Biochemist: The target is a bacterial protein with a 2Fe-2S ferredoxin-type domain, and the binder is a nanobody.

Target sequence: MTQDNKCKVVFRKDGEKIQLDDIDTGKTLLEIANENDVQIDQACGGNGVCTTCMVKVKSGSENLNEMTEKEEMMGLDPEQPEVRLGCQCIVNGGCCDAEIAF

Starting nanobody: EVQLLESGGGLVQPGGSLRLSCAASGRTSSIVLMAWFRQAPGKERELVSEINSYGYIYYADSVKGRFTISRDNSKNTLYLQMNSLKPEDTAVYYCNAFDRDDGPFDFYWGQGTLVTVSS

Structure prediction before any mutation:
């Protein structure tokens, strides 16, 4: 029986660090933030049609899904994969360290 | 390395129109996103509209159909045409730009322009 993995997510904003341990995998960075009272702007409600949930991934990009078509449509560059939309980034394990843009 | 200067704010009656401008100067060639935010007294800043370098546009529901964002790349100027203005549109409007060319996570903000909608 394969056990579900837990993950660690670090959010950074304005020099502050919020570390979240034992997070279930399979959630977006925005979902994780909302569930743990971390403020991320979400003007479109997390539908991938605006950029206010933008993050810069400082480490752990390998633990995220690949850039989505919605992210590319919003003008993000697959060749600069550290800049992502928090509502589109699914954390699959390990650790992810993300700086909040707004 | 980018400077943003808003203009066009003022006092207008309900139902009136204003056009805001945001002139960008400095190293503007790598700006990939520009936006208008607003902040009313005692409220959090909110996104009004944004436009990316491919021409994709977002509008907040509260302004959709009344406001139009556009950009003139030859003048490095962002515009917001605001029609059918309402008292709840009263706010300081800020221009915002995102630049990724030099690798840092860089946002630039203007100083804001006040829009007052009142009888």

Where does it sit?

Structural biologist: Numbering each chain sequentially, without an antibody scheme, it covers the target's cysteine-rich loop from Ala43 to Thr52, strand residues Met54 and Lys56, the stretch from Glu72 to Asp77, and the tail ending in Phe102. Every structure and outcome here is a computed prediction, with no laboratory measurement behind it. Each candidate is compared with the baseline, the best design so far.

Biochemist: In the binder's CDR2, Glu50 touches target Cys50 and hydrogen-bonds to Thr51's side chain and backbone. What does Glu50 to Tyr do?

Structural biologist: Predicted affinity falls sharply, and the candidate has no reliable placement on the target. A bulky ring probably cannot reproduce the carboxylate's hydrogen bonds.

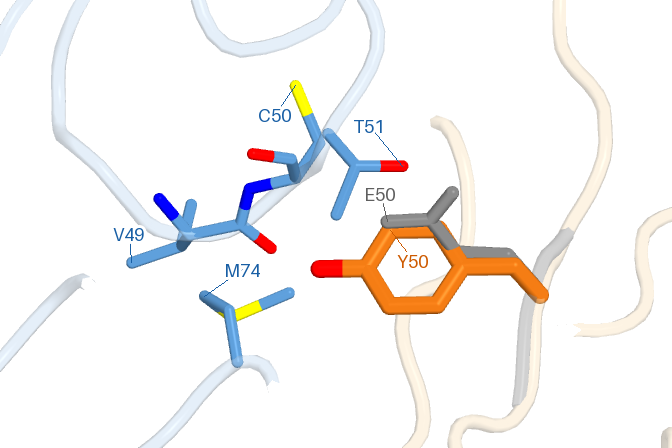
Glu50 to Tyr, overlaid on the baseline pose near target Cys50 and Thr51, with the old side chain gray, the new one orange and target residues blue. Only one of the repeated predictions is pictured each time, with dashes for its possible hydrogen bonds; the text counts only contacts that most of the models share.

Biochemist: Tyr54, also in CDR2, rests against target Gly75. What about Tyr54 to Ser?

Structural biologist: It is predicted to be harmless. Serine makes no consistent contact and a few interactions elsewhere disappear, so the ring seems dispensable. The baseline stays.

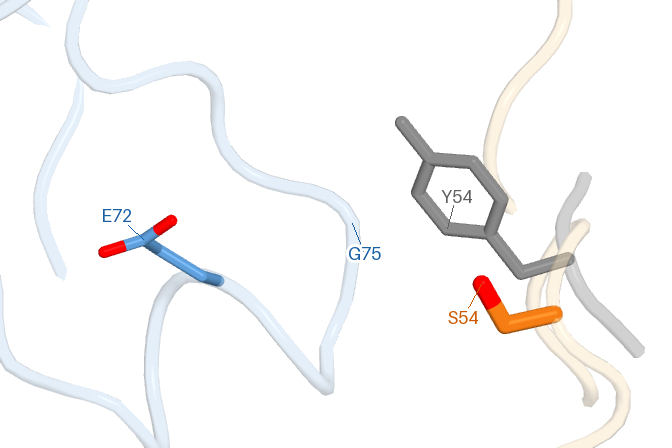
Tyr54 to Ser, with target Glu72 and Gly75.

Biochemist: CDR2's Tyr58 lies against target Ala43, Cys44, Val49 and Cys50, and hydrogen-bonds to Ala43's backbone. Tyr58 to Asn?

Structural biologist: Predicted binding is weaker, with no dependable pose. Asparagine is probably too short to cover that loop.

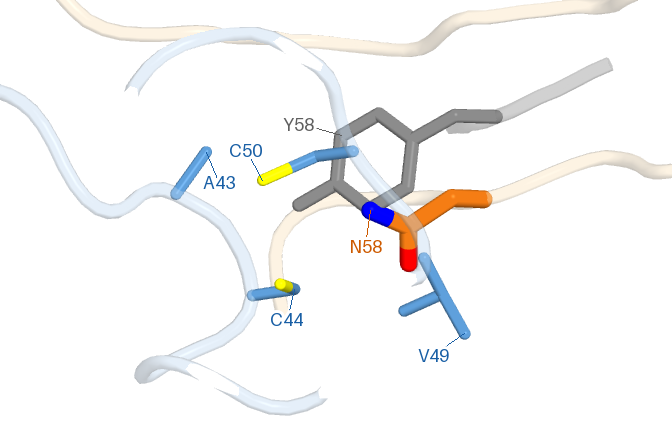
Tyr58 to Asn, with target Ala43, Cys44, Val49 and Cys50.

Biochemist: Back at the ring beside target Gly75, how does Tyr54 to Trp fare?

Structural biologist: Predicted affinity holds steady. Tryptophan reaches target Glu72 and Met73, but that extra surface apparently adds little, and it is not adopted.

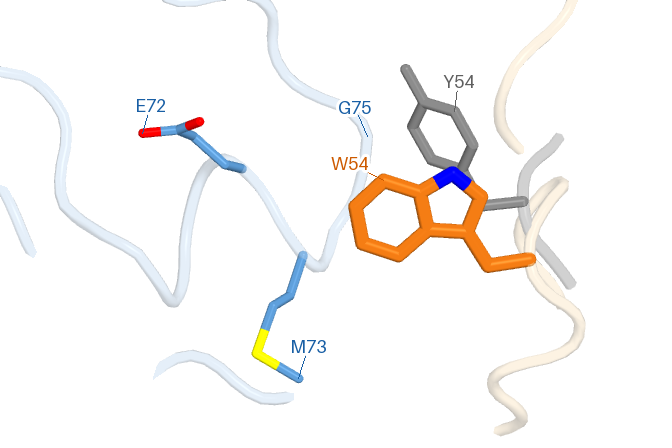
Tyr54 to Trp, with target Glu72, Met73 and Gly75.

Biochemist: Tyr58 to His puts a different ring against the target's cysteine-rich loop. What happens?

Structural biologist: This is predicted to weaken binding, and the pose is uncertain. The smaller, more polar ring may be unable to supply both tyrosine's coverage and its hydrogen bond.

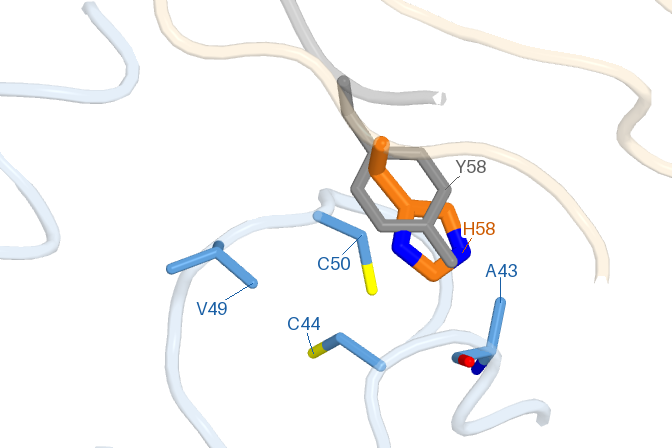
Tyr58 to His, with target Ala43, Cys44, Val49 and Cys50.

Biochemist: And Tyr54 to Leu, an aliphatic replacement for the contact with target Gly75?

Structural biologist: Predicted binding is much the same, so tyrosine stays. Leucine only grazes target Met73, suggesting a peripheral position.

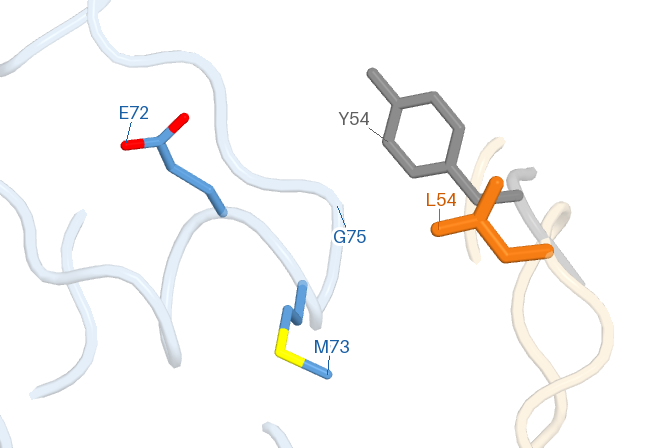
Tyr54 to Leu, with target Glu72, Met73 and Gly75.

Biochemist: In CDR3, Phe107 contacts target Ala101 and Phe102. What comes of Phe107 to Asp?

Structural biologist: There is a large decrease in predicted affinity, and no trustworthy pose emerges. Burying a charge against those nonpolar side chains would be costly, which is the likely cause.

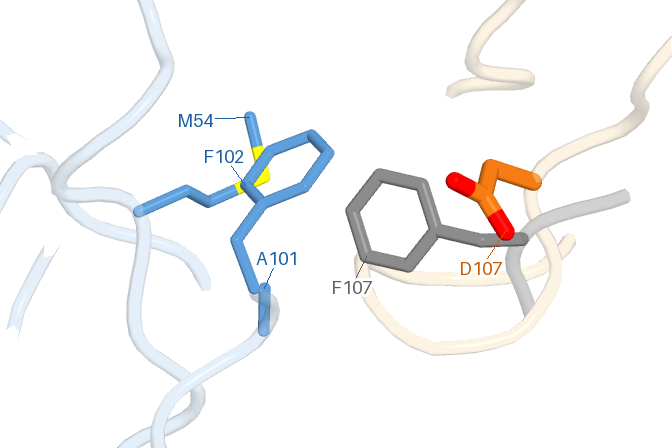
Phe107 to Asp, with target Met54, Ala101 and Phe102.

Biochemist: CDR3's Pro104 just brushes target Lys56. Pro104 to Glu?

Structural biologist: Predicted affinity hardly moves. Glutamate forms a salt bridge with Lys56, and binder Arg45 gains another with target Asp41. Such pairs may barely repay the cost of shedding water. Proline remains.

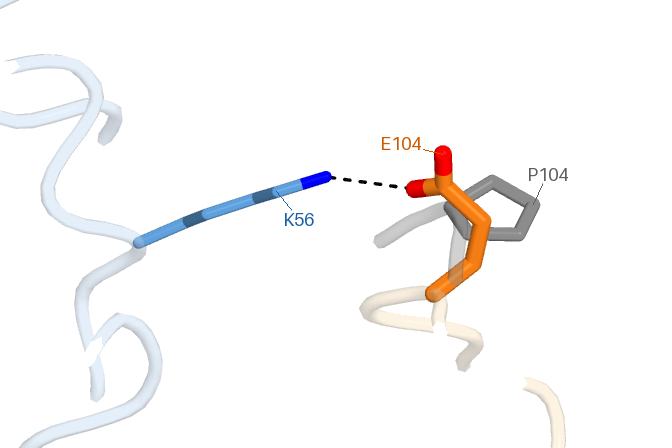
Pro104 to Glu, with target Lys56.

Biochemist: Tyr56 in CDR2 lightly touches target Met73. What does Tyr56 to His change?

Structural biologist: The mutation is predicted to be harmless, and the baseline stands. Histidine settles against target Val49 and Met74, so another ring seems able to serve here.

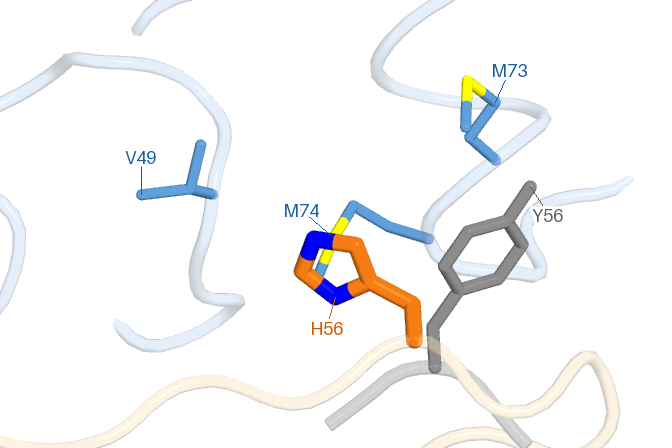
Tyr56 to His, with target Val49, Met73 and Met74.

Biochemist: Returning to the contact with target Ala101 and Phe102, what about Phe107 to Leu?

Structural biologist: Predicted affinity rises, making this the new baseline. Leucine keeps both contacts. Elsewhere, binder Val32 meets target Gly75 and binder Arg45 pairs with target Asp41, while Tyr54 leaves Gly75 and binder Asn52 loses a hydrogen bond. Perhaps a smaller hydrophobic residue lets the nanobody seat itself better.

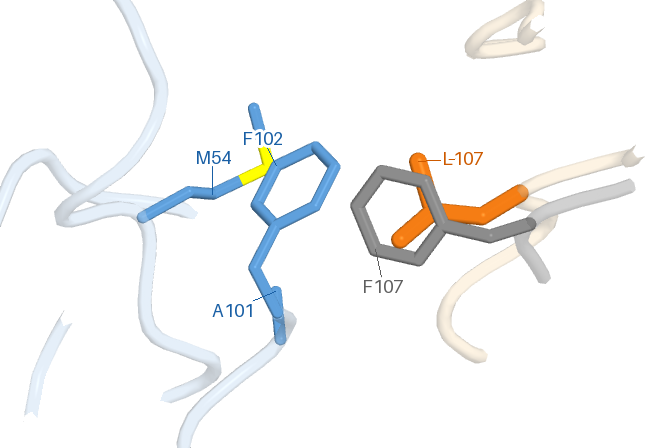
Phe107 to Leu, with target Met54, Ala101 and Phe102.

Biochemist: CDR3's Phe98 now touches target Met54, Leu76 and Val83. Phe98 to Met?

Structural biologist: That is predicted to be harmful. Methionine retains only Met54, suggesting that a broad ring spans this hydrophobic patch better than a flexible chain.

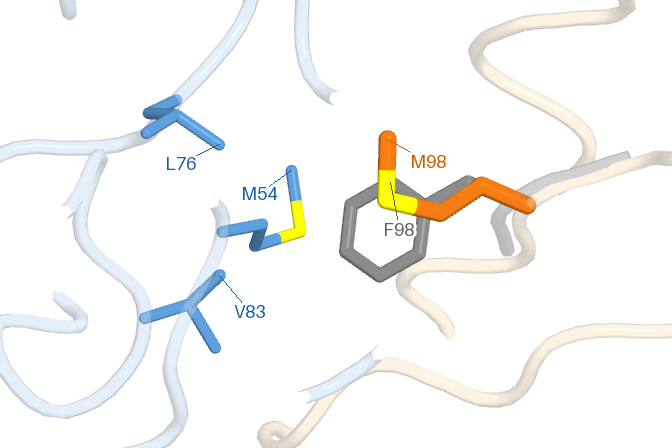
Phe98 to Met, with target Met54, Leu76 and Val83.

Biochemist: Leu33 in CDR1 sits against target Thr51. How does Leu33 to Phe do?

Structural biologist: It is predicted to strengthen binding and joins Leu107 in the baseline. The ring keeps Thr51 and adds target Met54 and Phe102, while binder Leu107 also reaches Met54. This probably completes a hydrophobic cluster, outweighing a little lost CDR2 contact.

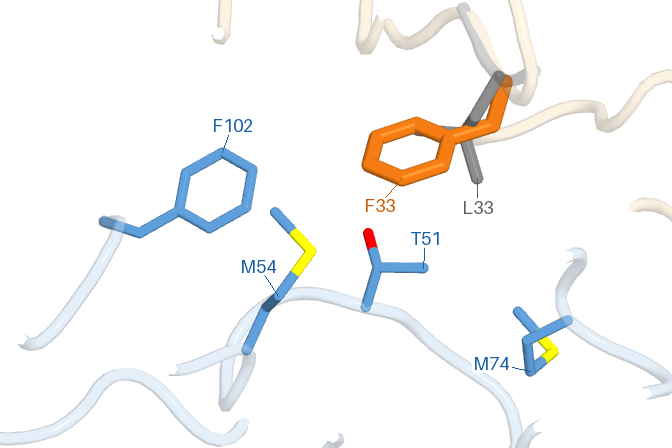
Leu33 to Phe, with target Thr51, Met54, Met74 and Phe102.

Biochemist: CDR2's Asn52 hydrogen-bonds to the backbone of target Met73. Asn52 to Val?

Structural biologist: Predicted affinity is essentially unchanged. Valine leans on target Met74, perhaps compensating for the missing bond. Asparagine is retained.

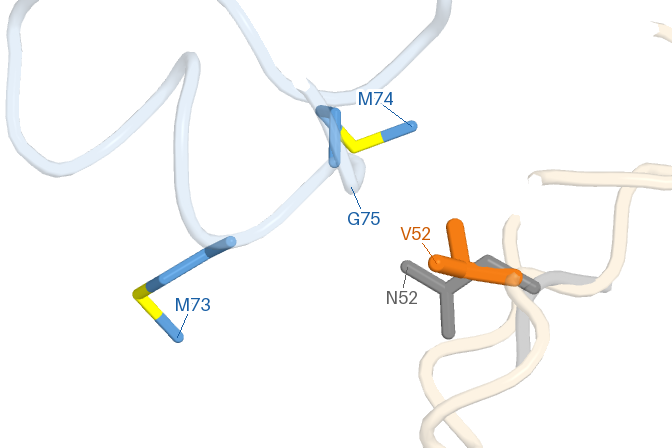
Asn52 to Val, with target Met73, Met74 and Gly75.

Biochemist: In this baseline, Tyr56 touches target Val49 and Met74 and hydrogen-bonds to Val49's backbone. Tyr56 to Ala?

Structural biologist: Predicted affinity decreases. Alanine has no stable contact with the target. Since histidine is tolerated in an earlier baseline, a side chain big enough to reach those residues probably matters more than the hydroxyl.

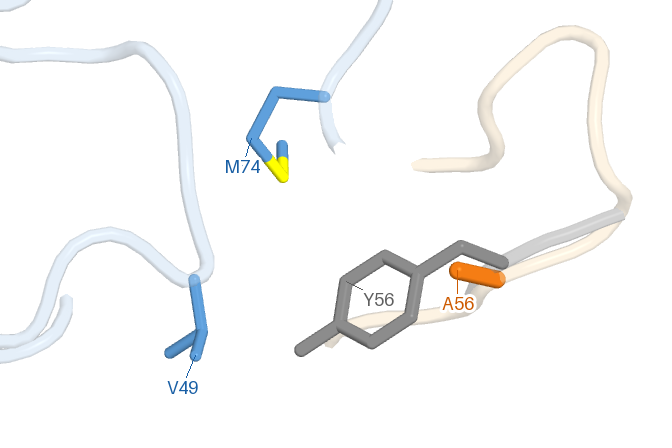
Tyr56 to Ala, with target Val49 and Met74.

Biochemist: What about Phe33 to Ala, where the ring meets target Thr51, Met54 and Phe102?

Structural biologist: Predicted binding is far weaker. Alanine holds none of those contacts and presumably leaves a cavity. The order alanine, leucine, phenylalanine suggests that this space rewards hydrophobic bulk.

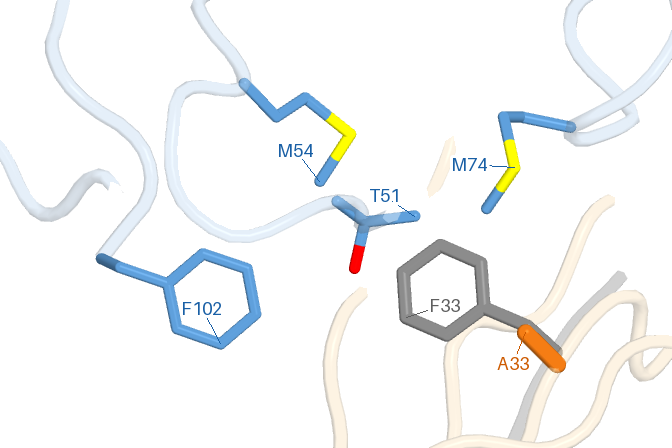
Phe33 to Ala, with target Thr51, Met54, Met74 and Phe102.

Biochemist: Tyr58 currently touches target Ala43, Cys44 and Cys50, still with its bond to Ala43's backbone. Tyr58 to Met?

Structural biologist: Predicted affinity falls. Methionine touches only Ala43 and loses the hydrogen bond. Taken with asparagine and histidine, this suggests the loop suits tyrosine's combination of a broad ring and a distant hydroxyl.

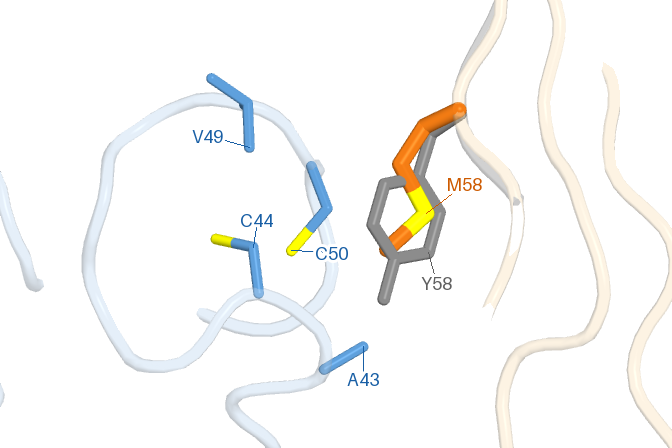
Tyr58 to Met, with target Ala43, Cys44, Val49 and Cys50.

Biochemist: Tyr54 now just skims target Glu72, Met73 and Gly75. Tyr54 to Arg?

Structural biologist: No appreciable change in binding is predicted, and tyrosine stays. Arginine hydrogen-bonds to Glu72's backbone, but water probably competes well at this apparently peripheral position.

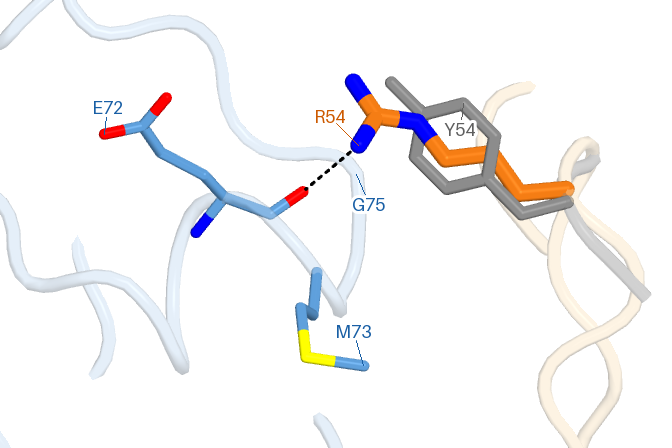
Tyr54 to Arg, with target Glu72, Met73 and Gly75.

Biochemist: CDR1's Val32 contacts target Gly75. What does Val32 to Leu do?

Structural biologist: It is predicted to weaken binding. Leucine still touches Gly75 and CDR2 regains some contacts, but binder Phe33 loses target Phe102 and binder Leu107 loses target Met54. The longer side chain may nudge the hydrophobic cluster apart.

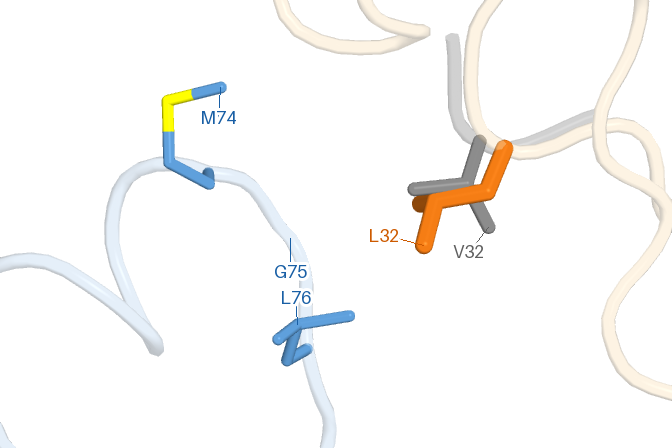
Val32 to Leu, with target Met74, Gly75 and Leu76.

Biochemist: Which design comes out best overall?

Structural biologist: The one carrying Phe107 to Leu and Leu33 to Phe. Its predicted binding is much stronger than the starting nanobody's, though confidence in the modelled interface is only moderate.

Final nanobody: EVQLLESGGGLVQPGGSLRLSCAASGRTSSIVFMAWFRQAPGKERELVSEINSYGYIYYADSVKGRFTISRDNSKNTLYLQMNSLKPEDTAVYYCNAFDRDDGPFDLYWGQGTLVTVSS

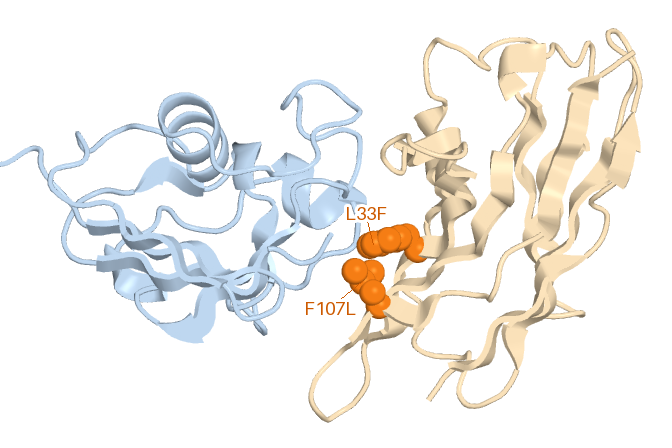
The final complex, with the target pale blue, the binder pale orange and the side chains that differ from the start as orange spheres.

Biochemist: So what does this target want from a binder?

Structural biologist: The predictions favor a well-fitted hydrophobic cluster around target Met54 and Phe102, with phenylalanine at binder positions 33 and 98 and leucine at 107. Framework residues Phe37, Leu47 and Trp109 add nonpolar contacts, though no candidate probes them. Along the target's cysteine-rich loop, the predictions favor binder Glu50 hydrogen-bonding to Thr51, binder Tyr58 covering Ala43 and the nearby cysteines, and a ring at binder position 56.

Binder position 54 accepts varied side chains, and the single swaps at 52 and 104 make little predicted difference, so a new salt bridge or hydrogen bond is no guarantee of gain. The predictions argue against a negative charge at 107, alanine at 33 or 56, methionine at 98, lengthening Val32, and giving up Glu50 or Tyr58.